Engineer: The target is a bacterial CRM domain-containing protein. Its site combines a helix near the N-terminus with a loop at the C-terminus, and the binder is an antibody Fv.

Target: MTSSNADKKHLRRLGHNLKPVVTVAGNGLTENVTNEIERALTDHELIKIKLVAEDRDAKKALTNTICTGHNATLVQSIGHMLLIYRKAKTPDPRLSNLLR

Starting design: VH: QVQLVESGGGVVRPGRSLRLSCAASGFTFSDHNMNWVRQAPGKGLEWVAYILMVASLKYYRDSVKGRFTISRDDSKNTLYLQMNSLRTEDTAVYYCARVLYLDVPGHGRTTVMDVWGLGTTVTVSS VL: DIVMTQSPLSLSVTPGEPASISCRSSQSLLGSDGNNFLDWYLQKPGHSPQLLIYLGSIRFSGVPDRFSGSGSGTEYTLKISRVEAEDVGVYYCMQQYELPNTFGQGTKLEIK

In silico complex, binder last:
Amino acid sequence: MTSSNADKKHLRRLGHNLKPVVTVAGNGLTENVTNEIERALTDHELIKIKLVAEDRDAKKALTNTICTGHNATLVQSIGHMLLIYRKAKTPDPRLSNLLR
Amino acid sequence: QVQLVESGGGVVRPGRSLRLSCAASGFTFSDHNMNWVRQAPGKGLEWVAYILMVASLKYYRDSVKGRFTISRDDSKNTLYLQMNSLRTEDTAVYYCARVLYLDVPGHGRTTVMDVWGLGTTVTVSS
Amino acid sequence: DIVMTQSPLSLSVTPGEPASISCRSSQSLLGSDGNNFLDWYLQKPGHSPQLLIYLGSIRFSGVPDRFSGSGSGTEYTLKISRVEAEDVGVYYCMQQYELPNTFGQGTKLEIK
């Protein structure tokens, strides 16, 4: 698991041009959204999520819920975008945004 | 000009250790993942180890796991391969190779080994 | 591990004539996104390897357009439309579909 500030800087660089894999909007963290986030972390390790929240506090709460619930590291949160990371047990070089 | 120069090779007996270095210049070393690839005399290429710009992320071929350690020092622009418990089958020229991330329109992100060093020779013999 | 098999292992070519090198993989290198995870390298005599082709068919920057890559799935081909003296060396395919990345055994190109 990545824990250094230098590692997070590199993860932000790798994630800069990623497109969001899922949008979390008015219906919140539904079962389908949660399952897609879990699949995306397993496949890609480093993912971008679009959060459409009513205000800053709602965005912060969703961010904490996502990171805690998926055991993922918060790499960056800017505007409507959330960049999170979780090392896969067996990363796939075709899919991982670190290996690909 | 982009350059990679390996050093630290030599002739050693089985069971001994060597540390290889790869000095990088002409580019921002910390922005690149790095590979070690080896070539036994008269043989083809064989991937050995991979370290990402996220330096805690490292991958090894099975035959060297537990014996070799890849590492990097971005402040010195240097890649390392610590080789312990050397075996005769580790005899090879060792190359370091720079890995470049490419965002390819219509294909997505991919990596390539775009710059290779000159190689350093490791001979393990009794 | 994915086994990469090249043919021929050796090739003698008259300058100006075409050359073709085949690479076969023990399993498909075609990803679900449609990409072929196969690269080609050239190692000139006394030199380290250099990248020619990536993703099966894309020429790397600075590689002459006489080099082309094609194929999909388990079968790939590197073609040189007009061989020049500087093309002498050993050509390797490498799969980037999974770790460990693995190379073919090499094809030596010589000038007649």

How do the two meet?

Analyst: Every structure and outcome here is a computed prediction, with no experimental check. Numbering is sequential along each chain. I call binder residues heavy or light, and all others are the target's.

Heavy CDR-H2 lies across the helix at D7, H10, L11 and L14 and reaches L98 and L99 in the loop. Heavy CDR-H3 hydrogen-bonds to that loop's backbone, while the light chain meets P93, R94 and R100. This design is the reference until another outranks it.

Engineer: What does heavy D31Y do in CDR-H1?

Analyst: Predicted affinity is about the same, so the reference stays. The aspartate forms a salt bridge with R13. Tyrosine gives that up but still rests against R13 and adds a backbone hydrogen bond, which suggests that the negative charge is dispensable.

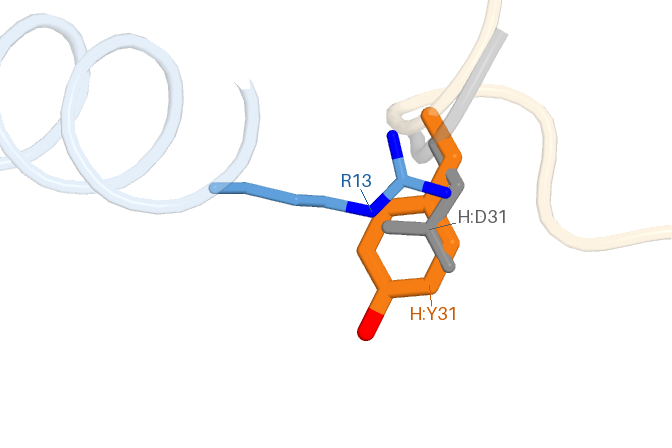
Heavy D31Y beside R13, with the old side chain gray, the new one orange and target residues blue. Dashes in these pictures mark polar contacts in a single prediction; some don't hold up in repeat predictions, and the text doesn't count them.

Engineer: And heavy A55H, in CDR-H2?

Analyst: That swap is predicted to impair binding. Alanine only grazes D7, and the histidine design has no reliable modelled placement, so the contacts cannot explain the loss.

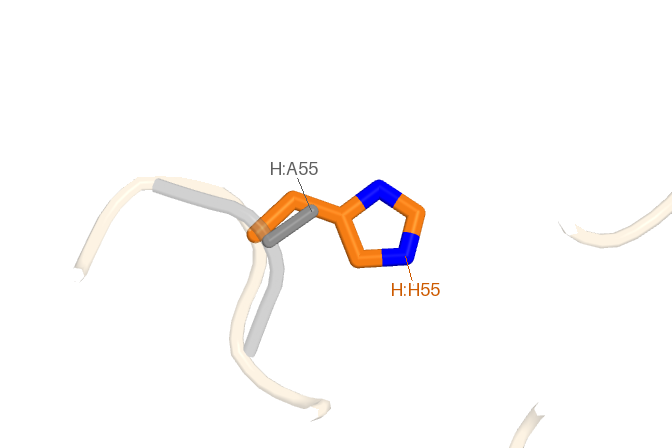
Heavy A55H, with no target residue close enough to be drawn.

Engineer: What about light N101Y, in CDR-L3?

Analyst: Predicted affinity rises sharply, and this design becomes the reference. Asparagine has no lasting contact with the target, whereas tyrosine reaches P93. Aromatic rings sit well against proline rings, a likely source of the gain. Elsewhere, heavy R109 adds a hydrogen bond to the R100 backbone, while light L99 leaves P93 and heavy Y59 leaves target L99.

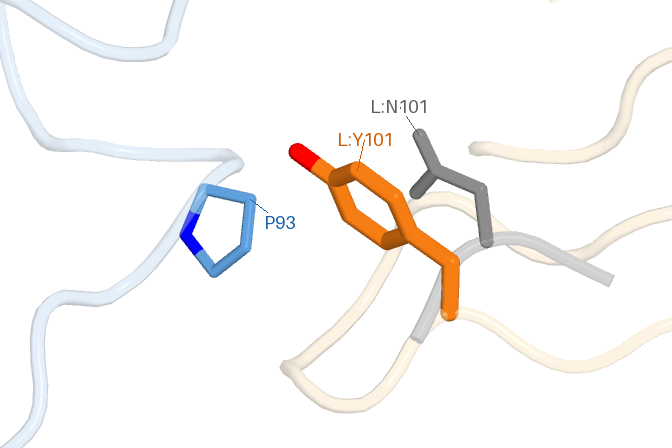
Light N101Y beside target P93.

Engineer: How does heavy Y101F fare in CDR-H3?

Analyst: It makes little difference to predicted affinity, and tyrosine stays. The tyrosine touches L14, L98 and R100 and hydrogen-bonds to the L98 backbone. Phenylalanine keeps only the R100 contact, and heavy R109 and heavy T111 lose contacts too. However, heavy N33 picks up a bond to the L98 backbone and light F37 meets R100, which may compensate.

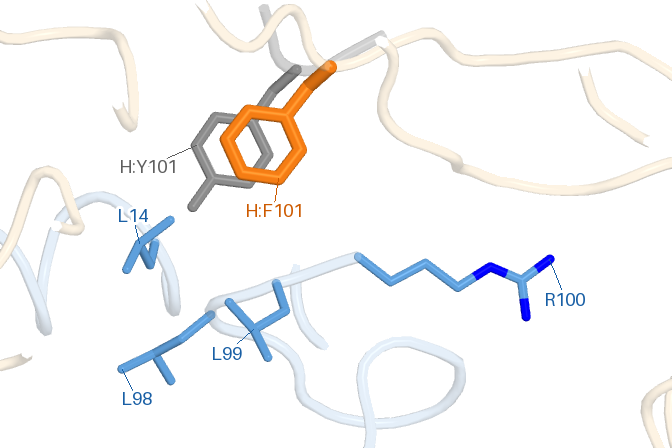
Heavy Y101F among target L14, L98, L99 and R100.

Engineer: What happens with heavy A55Y?

Analyst: Predicted affinity holds about level, so the swap is not carried forward. Where alanine hardly reaches D7, tyrosine lies against M1, S3, D7, L11 and Y85, with a hydrogen bond to S3 and a backbone one to D7. Heavy S30 and heavy V54 gain contacts with H10, but heavy V54 and heavy S56 lose theirs with D7. The gains and losses may cancel.

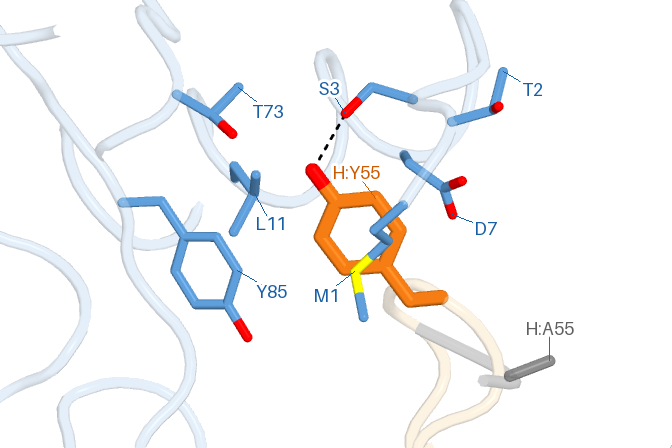
Heavy A55Y near target M1, S3, D7, L11 and Y85, with the old binder laid onto the new pose.

Engineer: And next door, heavy V54Y?

Analyst: Predicted affinity falls steeply. Valine fits against D7 and L11 on the helix, while the tyrosine design cannot be placed with confidence. The ring may be too large for that space, though there are no dependable new contacts to confirm it.

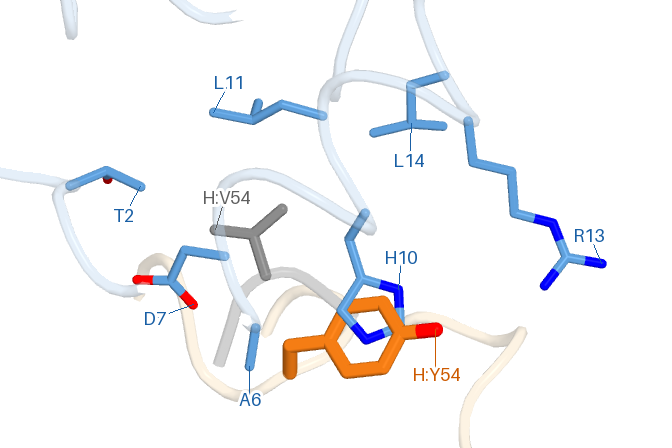
Heavy V54Y laid onto the earlier design's pose, near target D7, H10, L11 and L14.

Engineer: What does heavy M53F give?

Analyst: It is predicted to impair binding. Methionine lies along H10 and L14. Phenylalanine keeps both and adds R13, and heavy Y59 regains target L99, so the contacts alone do not explain the result. Perhaps a flexible chain follows the helix surface better than a rigid ring.

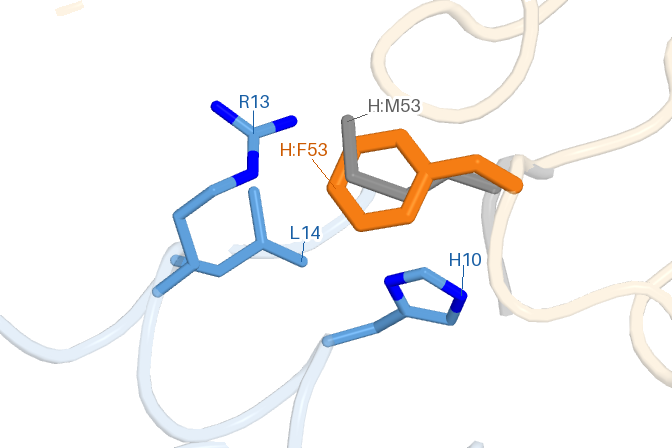
Heavy M53F beside target H10, R13 and L14.

Engineer: How about heavy L57N, also in CDR-H2?

Analyst: This swap is predicted to improve binding, and it joins light N101Y in the reference. Leucine leans on K87. Asparagine keeps that contact and hydrogen-bonds to Y85, so a small polar group seems to suit these neighbours better. Heavy A55 also gains a backbone bond to D7, heavy V54 reaches L98 and light L99 reaches P91, although heavy R109 loses its bond to the L14 backbone.

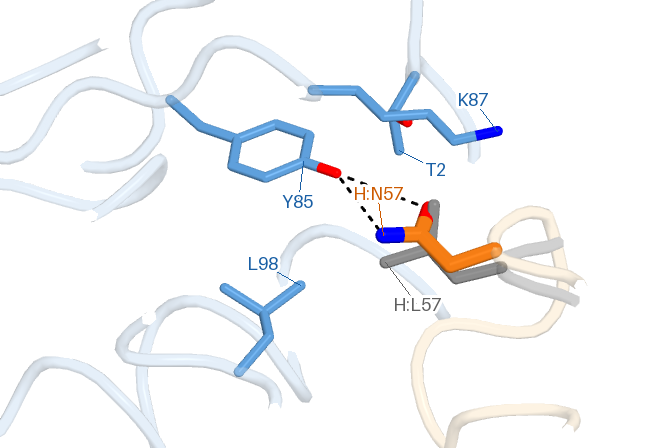
Heavy L57N with target Y85, K87 and L98.

Engineer: What comes of heavy R109I, in CDR-H3?

Analyst: A large fall in predicted affinity. Arginine hydrogen-bonds to the backbone of N97 and R100 and lies against R100. Isoleucine only brushes R100, and heavy Y101 loses L98, though heavy Y59 gains K87. A short hydrocarbon side chain cannot donate hydrogen bonds to backbone carbonyls, which probably loosens the hold on the loop.

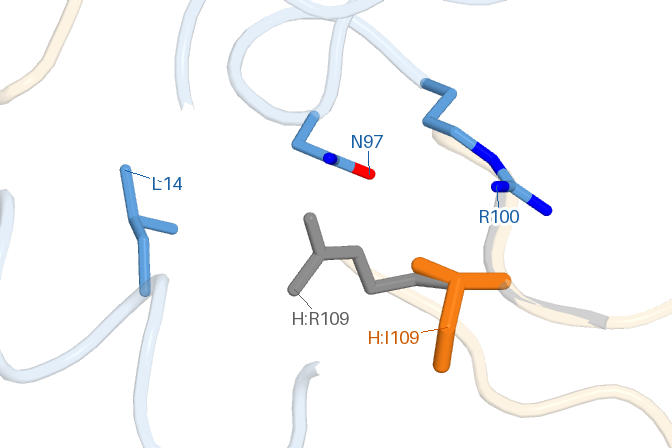
Heavy R109I near target L14, N97 and R100.

Engineer: And light Y101F?

Analyst: Predicted affinity is essentially unchanged, and the reference keeps tyrosine. Both rings rest on P93. Since phenylalanine lacks only the hydroxyl, the ring appears to be what counts here.

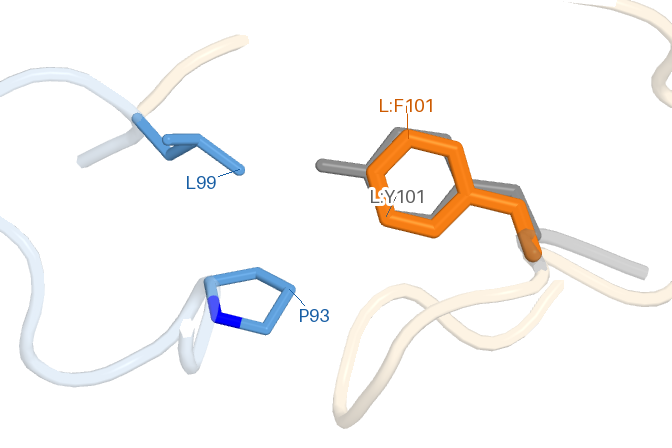
Light Y101F with target P93 and L99.

Engineer: What about light Y97W, in the same loop?

Analyst: The design roughly ties with the reference in predicted affinity and does not replace it. Tryptophan loses tyrosine's side-chain hydrogen bond to R94 but keeps the backbone bond and still lies against that arginine. Heavy D31 also gains contact with R13. Either aromatic face seems to serve R94.

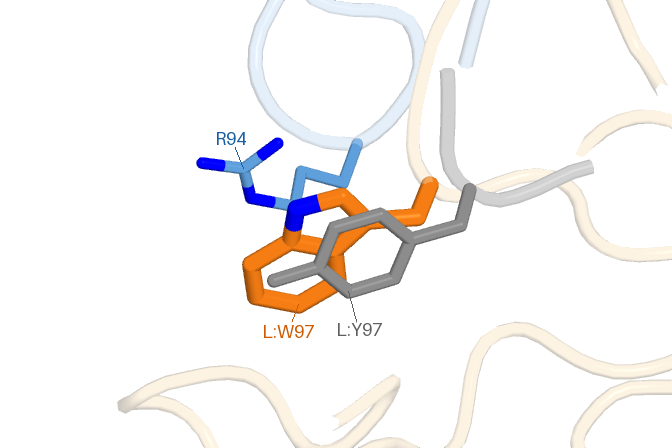
Light Y97W beside target R94.

Engineer: How does heavy R109Y compare?

Analyst: It is predicted to impair binding severely. No trustworthy pose emerges, so I cannot say what replaces arginine's bonds to the N97 and R100 backbone. Taken with isoleucine, it suggests that neither hydrophobic bulk nor a hydroxyl substitutes for arginine's reach and charged, hydrogen-donating tip.

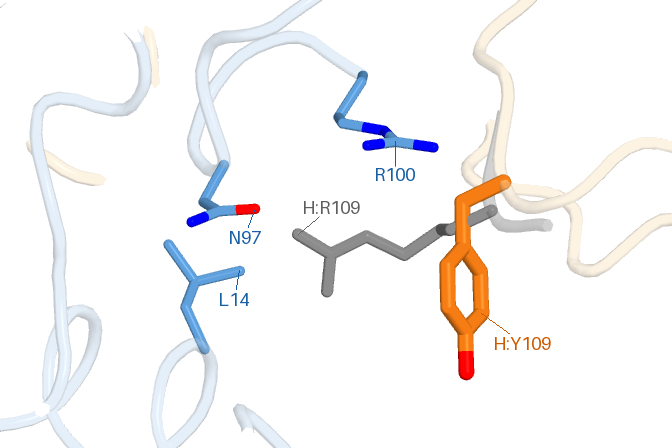
Heavy R109Y near target L14, N97 and R100.

Engineer: What does light L99Q do in CDR-L3?

Analyst: Predicted affinity falls. Leucine sits against P91, whereas glutamine only skims P91, P93 and target L99. The heavy chain gains contacts with R13, L14 and target L99, but heavy Y101 and heavy R109 lose some with R100. A polar amide is probably a poor match for this nonpolar patch.

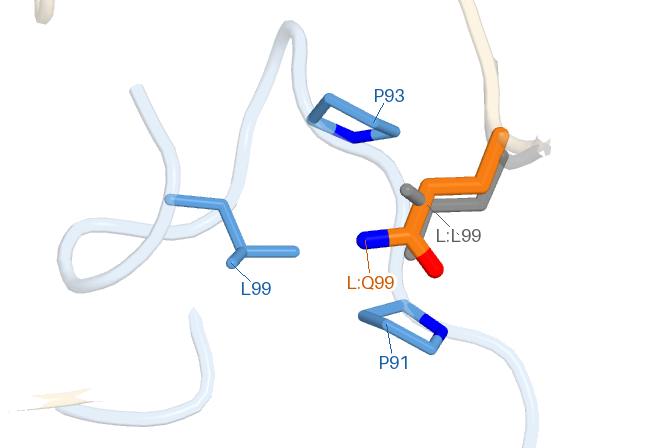
Light L99Q with target P91, P93 and L99.

Engineer: And heavy L52G, in CDR-H2?

Analyst: The swap is predicted to impair binding. Leucine meets L98, and glycine, having no side chain, makes no consistent contact. A new hydrogen bond from heavy Y59 to K87 apparently does not repay the lost hydrophobic contact, and glycine may also make the CDR floppier.

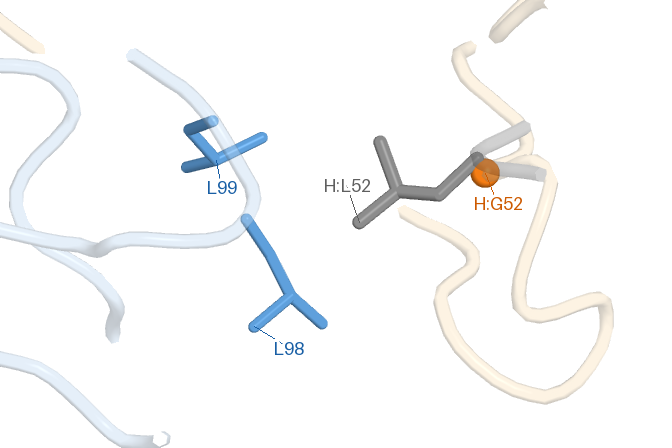
Heavy L52G beside target L98 and L99.

Engineer: What happens with heavy V112I, in CDR-H3?

Analyst: Predicted affinity hardly moves, and valine stays. Neither side chain engages the target steadily, so the extra carbon presumably has little to act on.

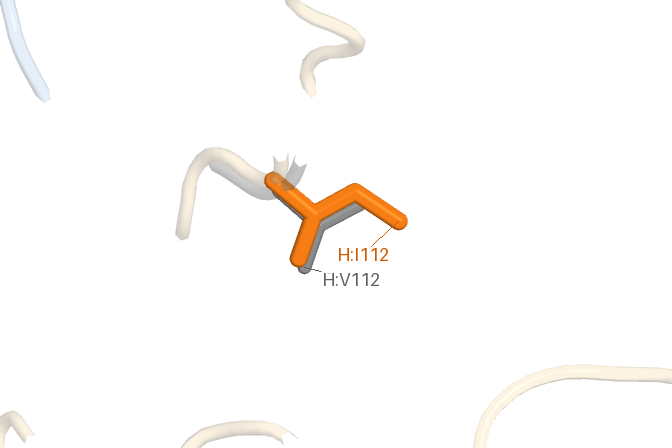
Heavy V112I, with no target residue near enough to show.

Engineer: What does heavy A55Y do on the current reference?

Analyst: Predicted affinity rises, and this design becomes the reference. Tyrosine keeps alanine's backbone bond to D7 and settles against D7, L11 and Y85. Heavy S30 and heavy V54 gain H10, and heavy R109 recovers its bond to the L14 backbone. Heavy V54 and heavy S56 let go of D7, and heavy Y101 of R100.

The earlier design with this swap, which shows no gain, differs only in lacking heavy L57N. Both heavy N57 and heavy Y55 touch Y85, so the asparagine may help the ring sit productively.

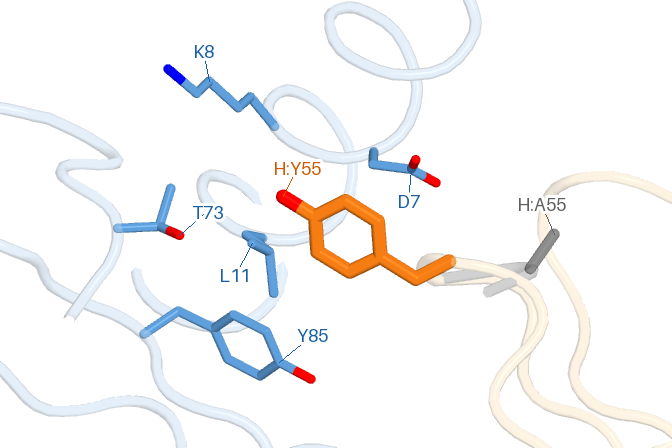
Heavy A55Y among target D7, K8, L11, T73 and Y85.

Engineer: Which design is best overall?

Analyst: The one carrying light N101Y, heavy L57N and heavy A55Y. Its predicted affinity is far above that of the start, and its interface is modelled with confidence.

Final design: VH: QVQLVESGGGVVRPGRSLRLSCAASGFTFSDHNMNWVRQAPGKGLEWVAYILMVYSNKYYRDSVKGRFTISRDDSKNTLYLQMNSLRTEDTAVYYCARVLYLDVPGHGRTTVMDVWGLGTTVTVSS VL: DIVMTQSPLSLSVTPGEPASISCRSSQSLLGSDGNNFLDWYLQKPGHSPQLLIYLGSIRFSGVPDRFSGSGSGTEYTLKISRVEAEDVGVYYCMQQYELPYTFGQGTKLEIK

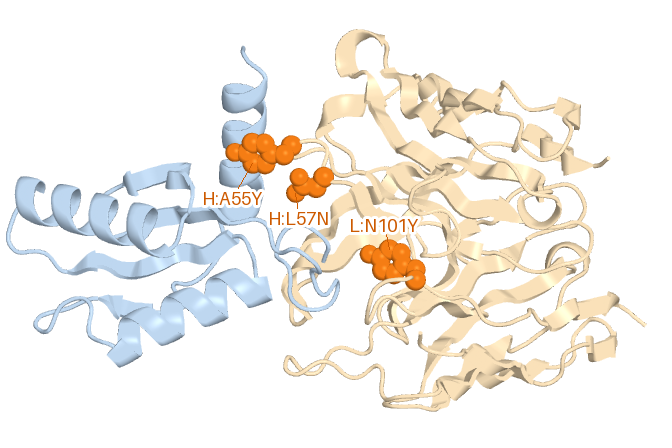
The whole final complex, with the target pale blue, the binder pale orange and the side chains that differ from the start as orange spheres.

Engineer: So what does this target want from a binder?

Analyst: At the target's loop, the predictions favor an aromatic ring at light 101 against P93, either tyrosine or phenylalanine, and arginine at heavy 109 to bond with the backbone. They also favor leucine at light 99 by the prolines and at heavy 52 against L98.

Toward the helix and Y85, they favor flexible methionine at heavy 53, compact valine at heavy 54, and polar asparagine at heavy 57 together with tyrosine at heavy 55. Heavy 31, heavy 101, heavy 112 and light 97 tolerate the swaps tried, without gain.

The largest predicted losses come from isoleucine or tyrosine at heavy 109 and tyrosine at heavy 54. The predictions also argue against glycine at heavy 52, phenylalanine at heavy 53, histidine at heavy 55 and glutamine at light 99.